# A Nanobody Against an Acyl Carrier Protein: A Study in Interface Chemistry

The target is an acyl carrier protein from a Gemmatimonadota bacterium; the binder is a nanobody. Both are numbered sequentially along the chains shown.

Target sequence: MHTSRSEIIARVRDFLQENFLYMHTNFQLGDDDGLLDKGVIDSMGIVEVISFIEAEFGVQALEEEVSQQNFGSLSAIARFVAEKQSLVTA

Starting nanobody sequence: QVQLQESGGGLVQPGGSLRLSCAASGSISDANAVGWYRQAPGKQREPVAISLKRRGTFYAEPVKGRFTISRDNAQNKVYLQMNSLKPEDTAVYYCWLRLPGSSRGSWGQGTQVTVSS

In silico complex, binder last:
């Protein structure tokens, strides 16, 4: 059974809150907010996200797949993970 | 459950070097990532160096060229070589890794590094 996109978003949001936003009580992260543009994460933060999604969801991000299109927002990450999971579970 | 224990911290003068070691209670060869984080008083814990299994090693900008992460899978150890240390490197340093299927990384207890004249 595939993890739903809303479930993926929730898990990634929790990860970001615990690791990057726990000191920002007034900041609300929207599903489509630009993670780099809003200063939520920096380049090292992207590395942490990659390690998390690979371990959590059992997917692998290829070097060429690490892009703004795939990792720029919660929605982008969730789409990327869902697509990778579909390819694995054939 | 993998347990991590850091060692090698201490007091050092600016420009000095330290080598941190991290002993893991189990195999680290399958880890998706191994790394070192640091936390200065009153600040968020921040990544210093992360080695991803298939993509190599990444360093925070303030430490590039001065710090080197490495590991010994046979002994289940991770290292951080710290050269040209500066007072702003003063922090508690934490060993960290993330294993497949785990939503939470494994953390060590931390070792204090103090850089002071």

Structures and effects alike were worked out by computation, not by experiment.

## CDR2 and CDR3 along the target's helix

The first variant carries R to Q at position 54, in the binder's CDR2. The modelled interface is essentially unchanged, and the starting design remains the incumbent. R54 lies against the target's Q60; the shorter Q54 forms a hydrogen bond to that same residue. One polar contact probably stands in for another, with little net effect.

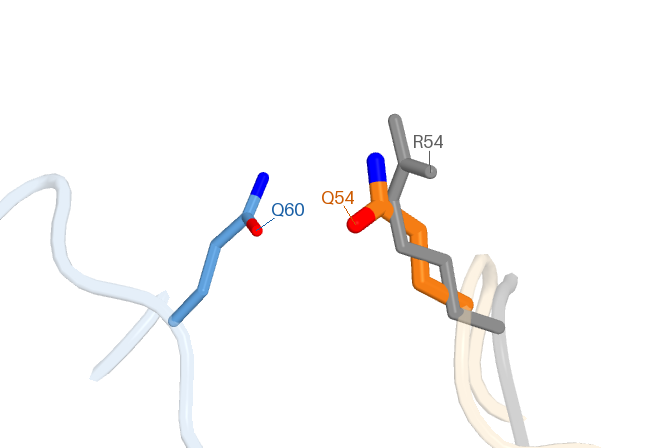
The binder's R to Q substitution at position 54, with the old side chain in gray, the new one in orange and the target's Q60 in blue. Each close-up shows one of several predicted models, with close polar atoms joined by dashes; the discussion ignores those that don't recur across predictions.

The next variant pairs F to L at position 58 in CDR2 with G to R at position 101 in CDR3. It is predicted to destabilize the complex severely, so neither substitution is kept. In the incumbent, F58 rests on the target's M44 and V47, while the backbone of G101 hydrogen-bonds to the backbone of A55. The model of the variant settles on no reliable bound arrangement. Leucine is nonpolar too, but smaller and not aromatic, and arginine puts a long side chain where there was none. Either change could be responsible.

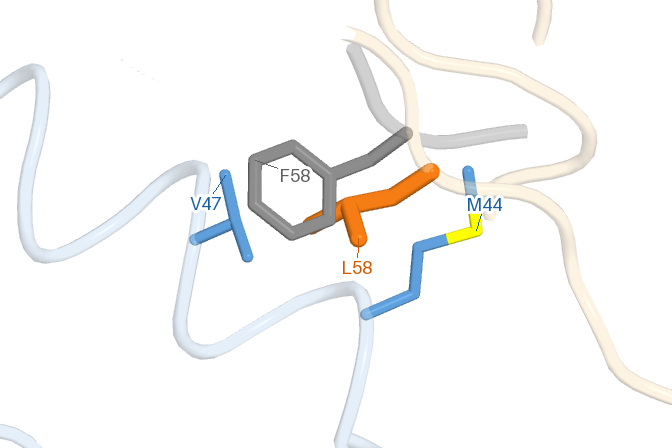
The binder's F to L substitution at position 58, beside the target's M44 and V47.

A further variant combines I to Q at position 50 in CDR2 with S to L at position 102 in CDR3. It falls far behind in the prediction, and the incumbent stands. I50 sits against the target's M44 and V47, whereas S102 only grazes A55 and E56. No trustworthy binding pose remains. A likely contributor is the polar amide of Q50, a poor match for a nonpolar patch, though the paired change at 102 leaves the cause open.

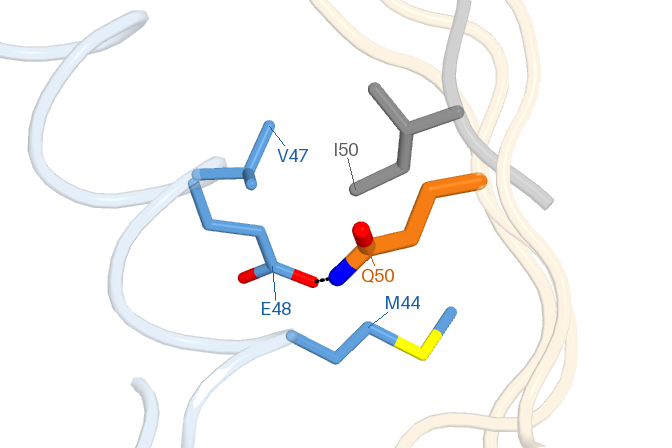
The binder's I to Q substitution at position 50, near the target's M44, V47 and E48.

L to A at position 52 in CDR2 is then tried together with S to A at position 103 in CDR3. The modelled interface deteriorates, and both substitutions are dropped. L52 covers the target's V47 and S51; S103 makes only marginal contact with F52 and E56. The variant's pose is too uncertain to give dependable contacts. Alanine at 52 is nonpolar but much smaller, so lost contact area may be part of the reason.

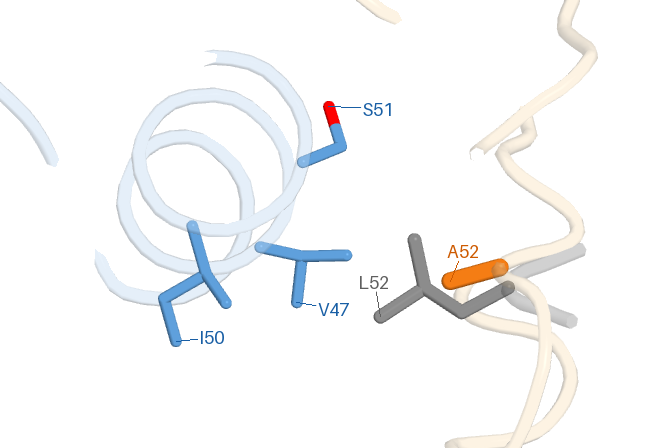
The binder's L to A substitution at position 52, near the target's V47, I50 and S51.

Y to K at position 59, at the end of CDR2, comes next on its own. The prediction hardly moves, and the incumbent is retained. Y59 only brushes the target's M44, and K59 does the same. A side chain with so little contact probably has little influence here, even when an aromatic ring gives way to a positive charge.

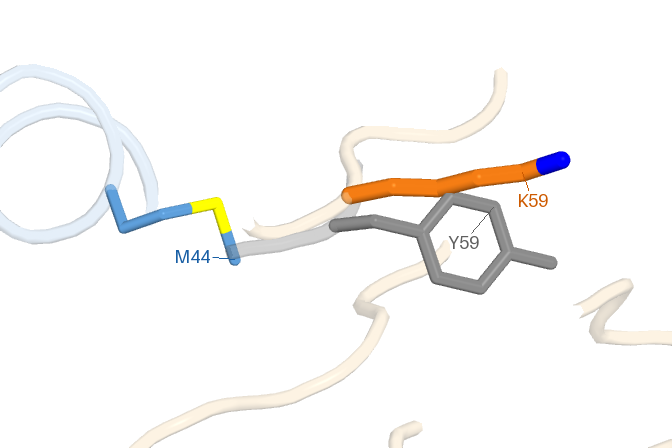
The binder's Y to K substitution at position 59, with the target's M44.

In CDR3, a variant has P to N at position 100. It comes out behind in the prediction and is set aside. P100 touches the target's A55 only lightly, yet with N100 the model loses confidence in the bound arrangement. Nonpolar proline may suit the alanine better than polar asparagine does, but so slight a contact does not fully explain the loss.

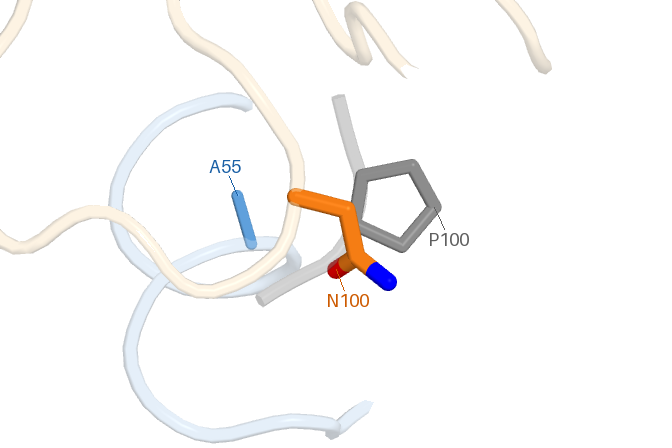
The binder's P to N substitution at position 100, beside the target's A55.

## The tip of CDR2 and the loop around Q60

Two CDR2 substitutions are now made together: R to G at position 54 and T to A at position 57. This variant is predicted to stabilize the complex and becomes the incumbent, carrying both changes. The contact between R54 and the target's Q60 disappears, and position 57 has no steady contact before or after. Removing the large, charged side chain may relieve crowding near Q60, but the contacts show no direct gain, and the two changes cannot be separated.

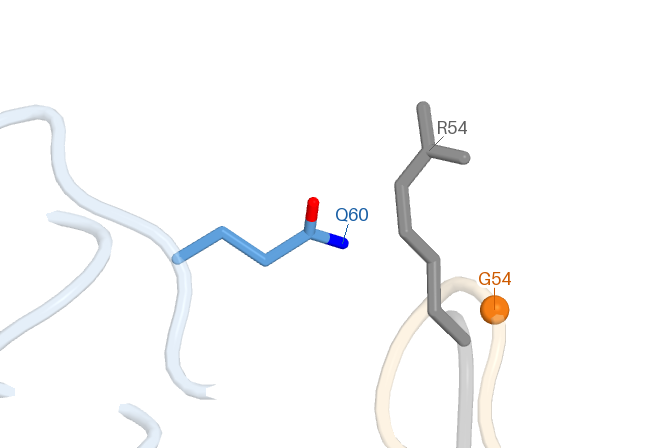
The binder's R to G substitution at position 54, with the target's Q60.

On that background, R to P at position 55 is tested alone. The modelled interface improves again, and P55 is carried forward. R55 had formed a salt bridge with the target's E54 and a hydrogen bond to the backbone of A61. P55 gives up both and lies instead against E63 and V66. The nonpolar ring probably suits V66, and that appears to outweigh the lost polar contacts.

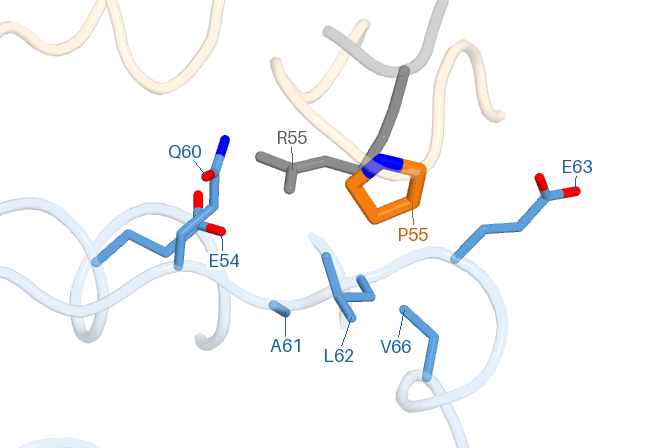
The binder's R to P substitution at position 55, among the target's E54, Q60, A61, L62, E63 and V66.

The neighboring positions change next, with K to L at 53 and G to Q at 54. This variant comes out behind in the prediction, so K53 and G54 stay. Q54 gains a hydrogen bond to the target's Q60 and contact with L62, and the binder's R104 forms a salt bridge with E18. Meanwhile P55 loses its contacts with E63 and V66, while position 53 still only skims Q60. The new polar contacts seem not to repay the loss of P55's packing, although the pair leaves the cause shared.

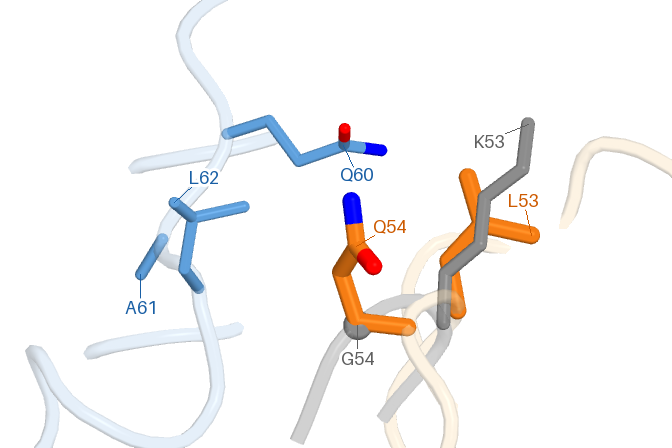
The binder's K to L and G to Q substitutions at positions 53 and 54, near the target's Q60, A61 and L62.

## The center of CDR2 and the CDR3 loop

Another pair in CDR2 is I to D at position 50 with F to L at position 58. It is predicted to destabilize the complex severely, and the incumbent is unchanged. I50 had rested on the target's M44 and V47, and F58 on V47; neither keeps a dependable contact. A negative charge at 50 is likely unwelcome on this nonpolar patch with E48 nearby, but F58 is altered as well.

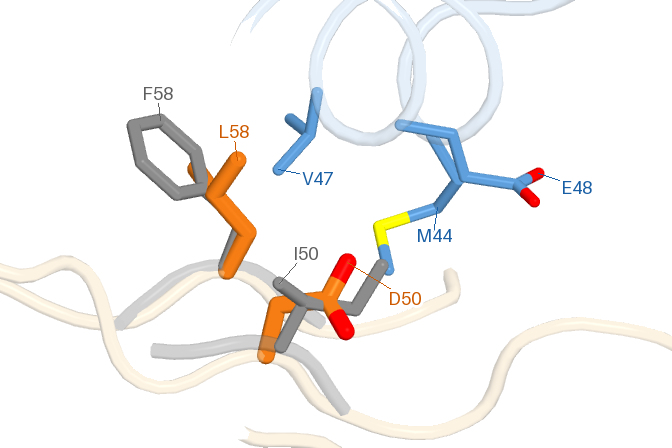
The binder's I to D and F to L substitutions at positions 50 and 58, laid onto the earlier design's pose beside the target's M44, V47 and E48.

The following variant joins K to R at position 53 in CDR2 with L to F at position 99 in CDR3. It comes out ahead in the prediction and becomes the incumbent with both substitutions. Each new side chain touches the target as lightly as the old one did, R53 at Q60 and F99 at A55. Elsewhere, the binder's N32 gains a hydrogen bond to the backbone of S51, while P55 loses contact with E63. These mixed shifts do not show which substitution helps, or how.

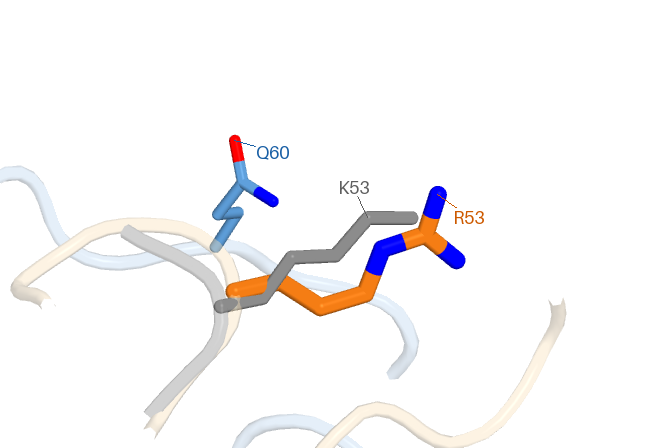
The binder's K to R substitution at position 53, with the target's Q60.

G to D at position 101 in CDR3 follows, alone. The modelled interface deteriorates, and G101 is kept. The backbone hydrogen bond between G101 and the target's A55 is lost, as is the contact between the binder's N32 and A55. Glycine has no side chain, so adding one here probably disturbs the close backbone approach.

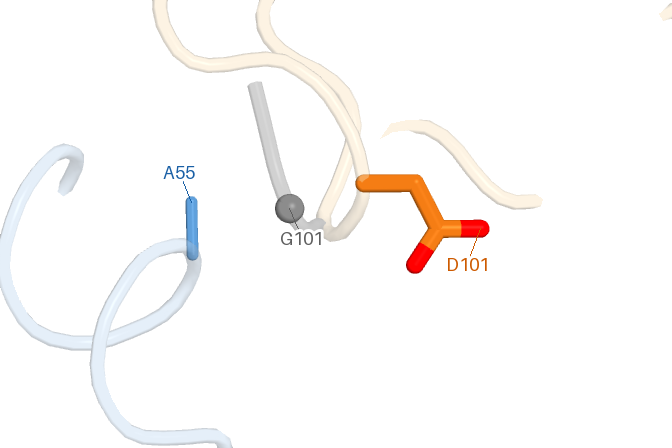
The binder's G to D substitution at position 101, beside the target's A55.

Farther along CDR3, G to P at position 105 is tested by itself. It is predicted to stabilize the complex and joins the incumbent. Neither G105 nor P105 has a steady contact with the target. Elsewhere, N32 gains a hydrogen bond to E54, I50 reaches E48, and P55 regains contact with E63 but loses L62. Any benefit must be indirect, and the contacts do not say how it arises.

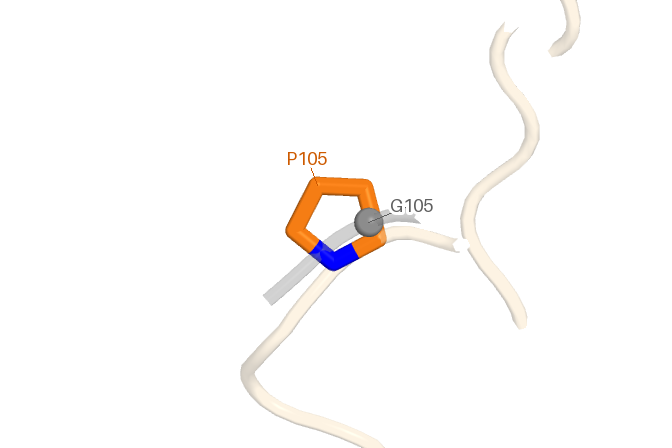
The binder's G to P substitution at position 105, where no target residue is close enough to be drawn.

## CDR1 beside CDR2

N to Y at position 32 in CDR1 is combined with P to G at position 55 in CDR2. This variant falls far behind in the prediction, and neither change survives. N32 had hydrogen-bonded to the backbone of the target's S51 and to E54; Y32 merely lies against E54 and A55. P55 had covered A61, E63 and V66, but G55 only grazes E63. Lost hydrogen bonds and lost nonpolar surface may both contribute.

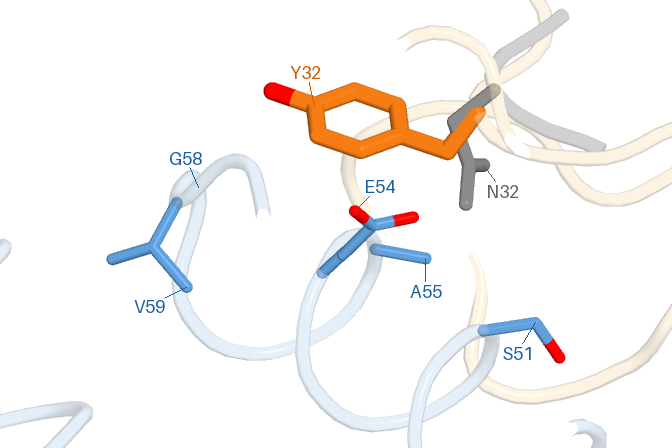
The binder's N to Y substitution at position 32, near the target's S51, E54, A55, G58 and V59.

Position 59 returns with Y to W. The prediction is about level with the incumbent, which stays in place. W59, like Y59, makes only marginal contact with the target's M44. A larger aromatic ring brings no evident advantage at this edge.

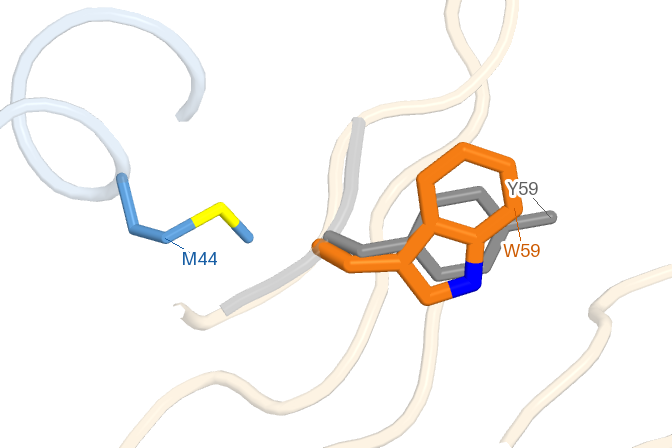
The binder's Y to W substitution at position 59, with the target's M44.

Two more CDR2 substitutions arrive together, I to K at position 50 and G to I at position 54. They are predicted to destabilize the complex severely and are discarded. I50 rests on the target's M44, V47 and E48, while G54 skims Q60, A61 and E63. No reliable pose remains, even though K50 might have been expected to attract E48. Its charge is probably costly beside M44 and V47, but I54 may also do harm.

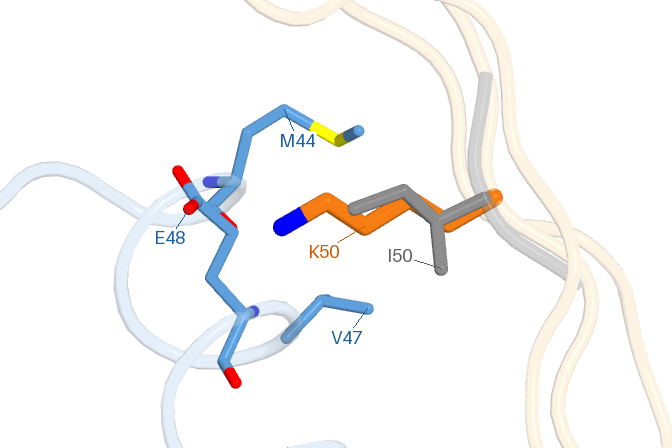
The binder's I to K substitution at position 50, laid onto the earlier design's pose beside the target's M44, V47 and E48.

N to V at position 32 is next joined by L to Y at position 52. The modelled interface deteriorates sharply, so N32 and L52 remain. V32 cannot replace the side-chain hydrogen bonds of N32 to the target's S51 backbone and E54. L52 had covered V47, I50 and S51, where the bulkier, more polar tyrosine may fit poorly. The two effects cannot be told apart.

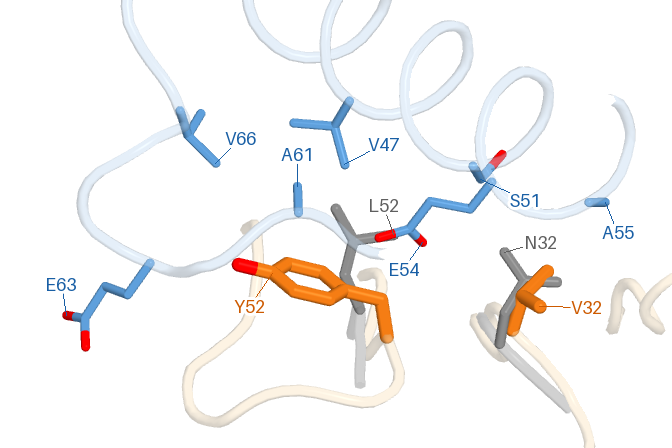
The binder's N to V and L to Y substitutions at positions 32 and 52, laid onto the earlier design's pose near the target's V47, S51, E54, A55, A61, E63 and V66.

A variant with I to P at position 50 and F to Y at position 99 follows. It comes out far behind in the prediction, and the incumbent holds. P50 is nonpolar but smaller than isoleucine, and may not fill the space against M44, V47 and E48 as well. F99 only skims A55, yet its change to tyrosine cannot be cleared of blame.

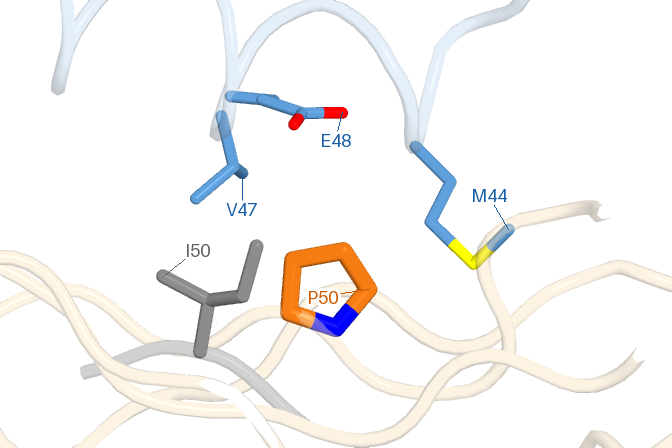
The binder's I to P substitution at position 50, near the target's M44, V47 and E48.

Finally, G to R at position 54 and P to R at position 55 restore both of the starting design's arginines at the tip of CDR2. The complex is predicted to be severely destabilized, and G54 and P55 are kept. P55's contacts with the target's A61, E63 and V66 are no longer dependable. Two bulky charges may suit this background badly, but the starting design held a clear pose with the same pair, so the contacts do not explain the size of the loss.

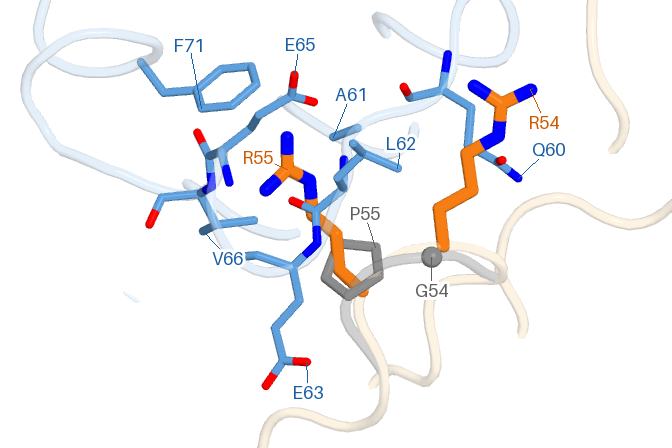
The binder's G to R and P to R substitutions at positions 54 and 55, laid onto the earlier design's pose near the target's Q60, A61, L62, E63, E65, V66 and F71.

The overall best is therefore the incumbent that came from G to P at position 105. It also carries R53, G54, P55, A57 and F99, and is predicted to be far better than the starting design.

Final nanobody sequence: QVQLQESGGGLVQPGGSLRLSCAASGSISDANAVGWYRQAPGKQREPVAISLRGPGAFYAEPVKGRFTISRDNAQNKVYLQMNSLKPEDTAVYYCWLRFPGSSRPSWGQGTQVTVSS

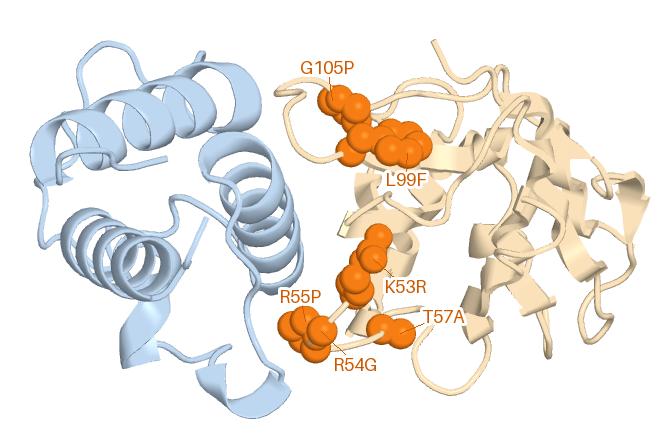
The whole final complex, with the target in pale blue, the binder in pale orange and the side chains that differ from the start as orange spheres.

## What this target wants from a binder

The predictions favor a nonpolar CDR2 surface against the target's M44, V47 and S51. Position 50 wants isoleucine: glutamine, aspartate, lysine and proline all fare far worse, though each came with a second change. Leucine at 52 and phenylalanine at 58 also look worth keeping, with the same reservation.

At the tip of CDR2, compact residues do best. P55 is the clearest case, since its gain was seen alone, and it sits well against A61, E63 and V66. Glycine at 54 is favored less certainly, because it arrived with A57. A polar contact with Q60 is no reliable substitute for this packing.

In CDR1, N32 suits the polar S51 backbone and E54; replacements that lose those hydrogen bonds are best avoided, though both were tested in pairs. In CDR3, G101 should stay free of a side chain so that its backbone can meet A55, and P100 is preferred to asparagine. R98, never varied, hydrogen-bonds to S51 and is a sensible residue to retain.

Position 59 tolerates lysine or tryptophan but offers little to gain. P105 is favored without touching the target, a reminder that contacts alone do not account for every predicted improvement.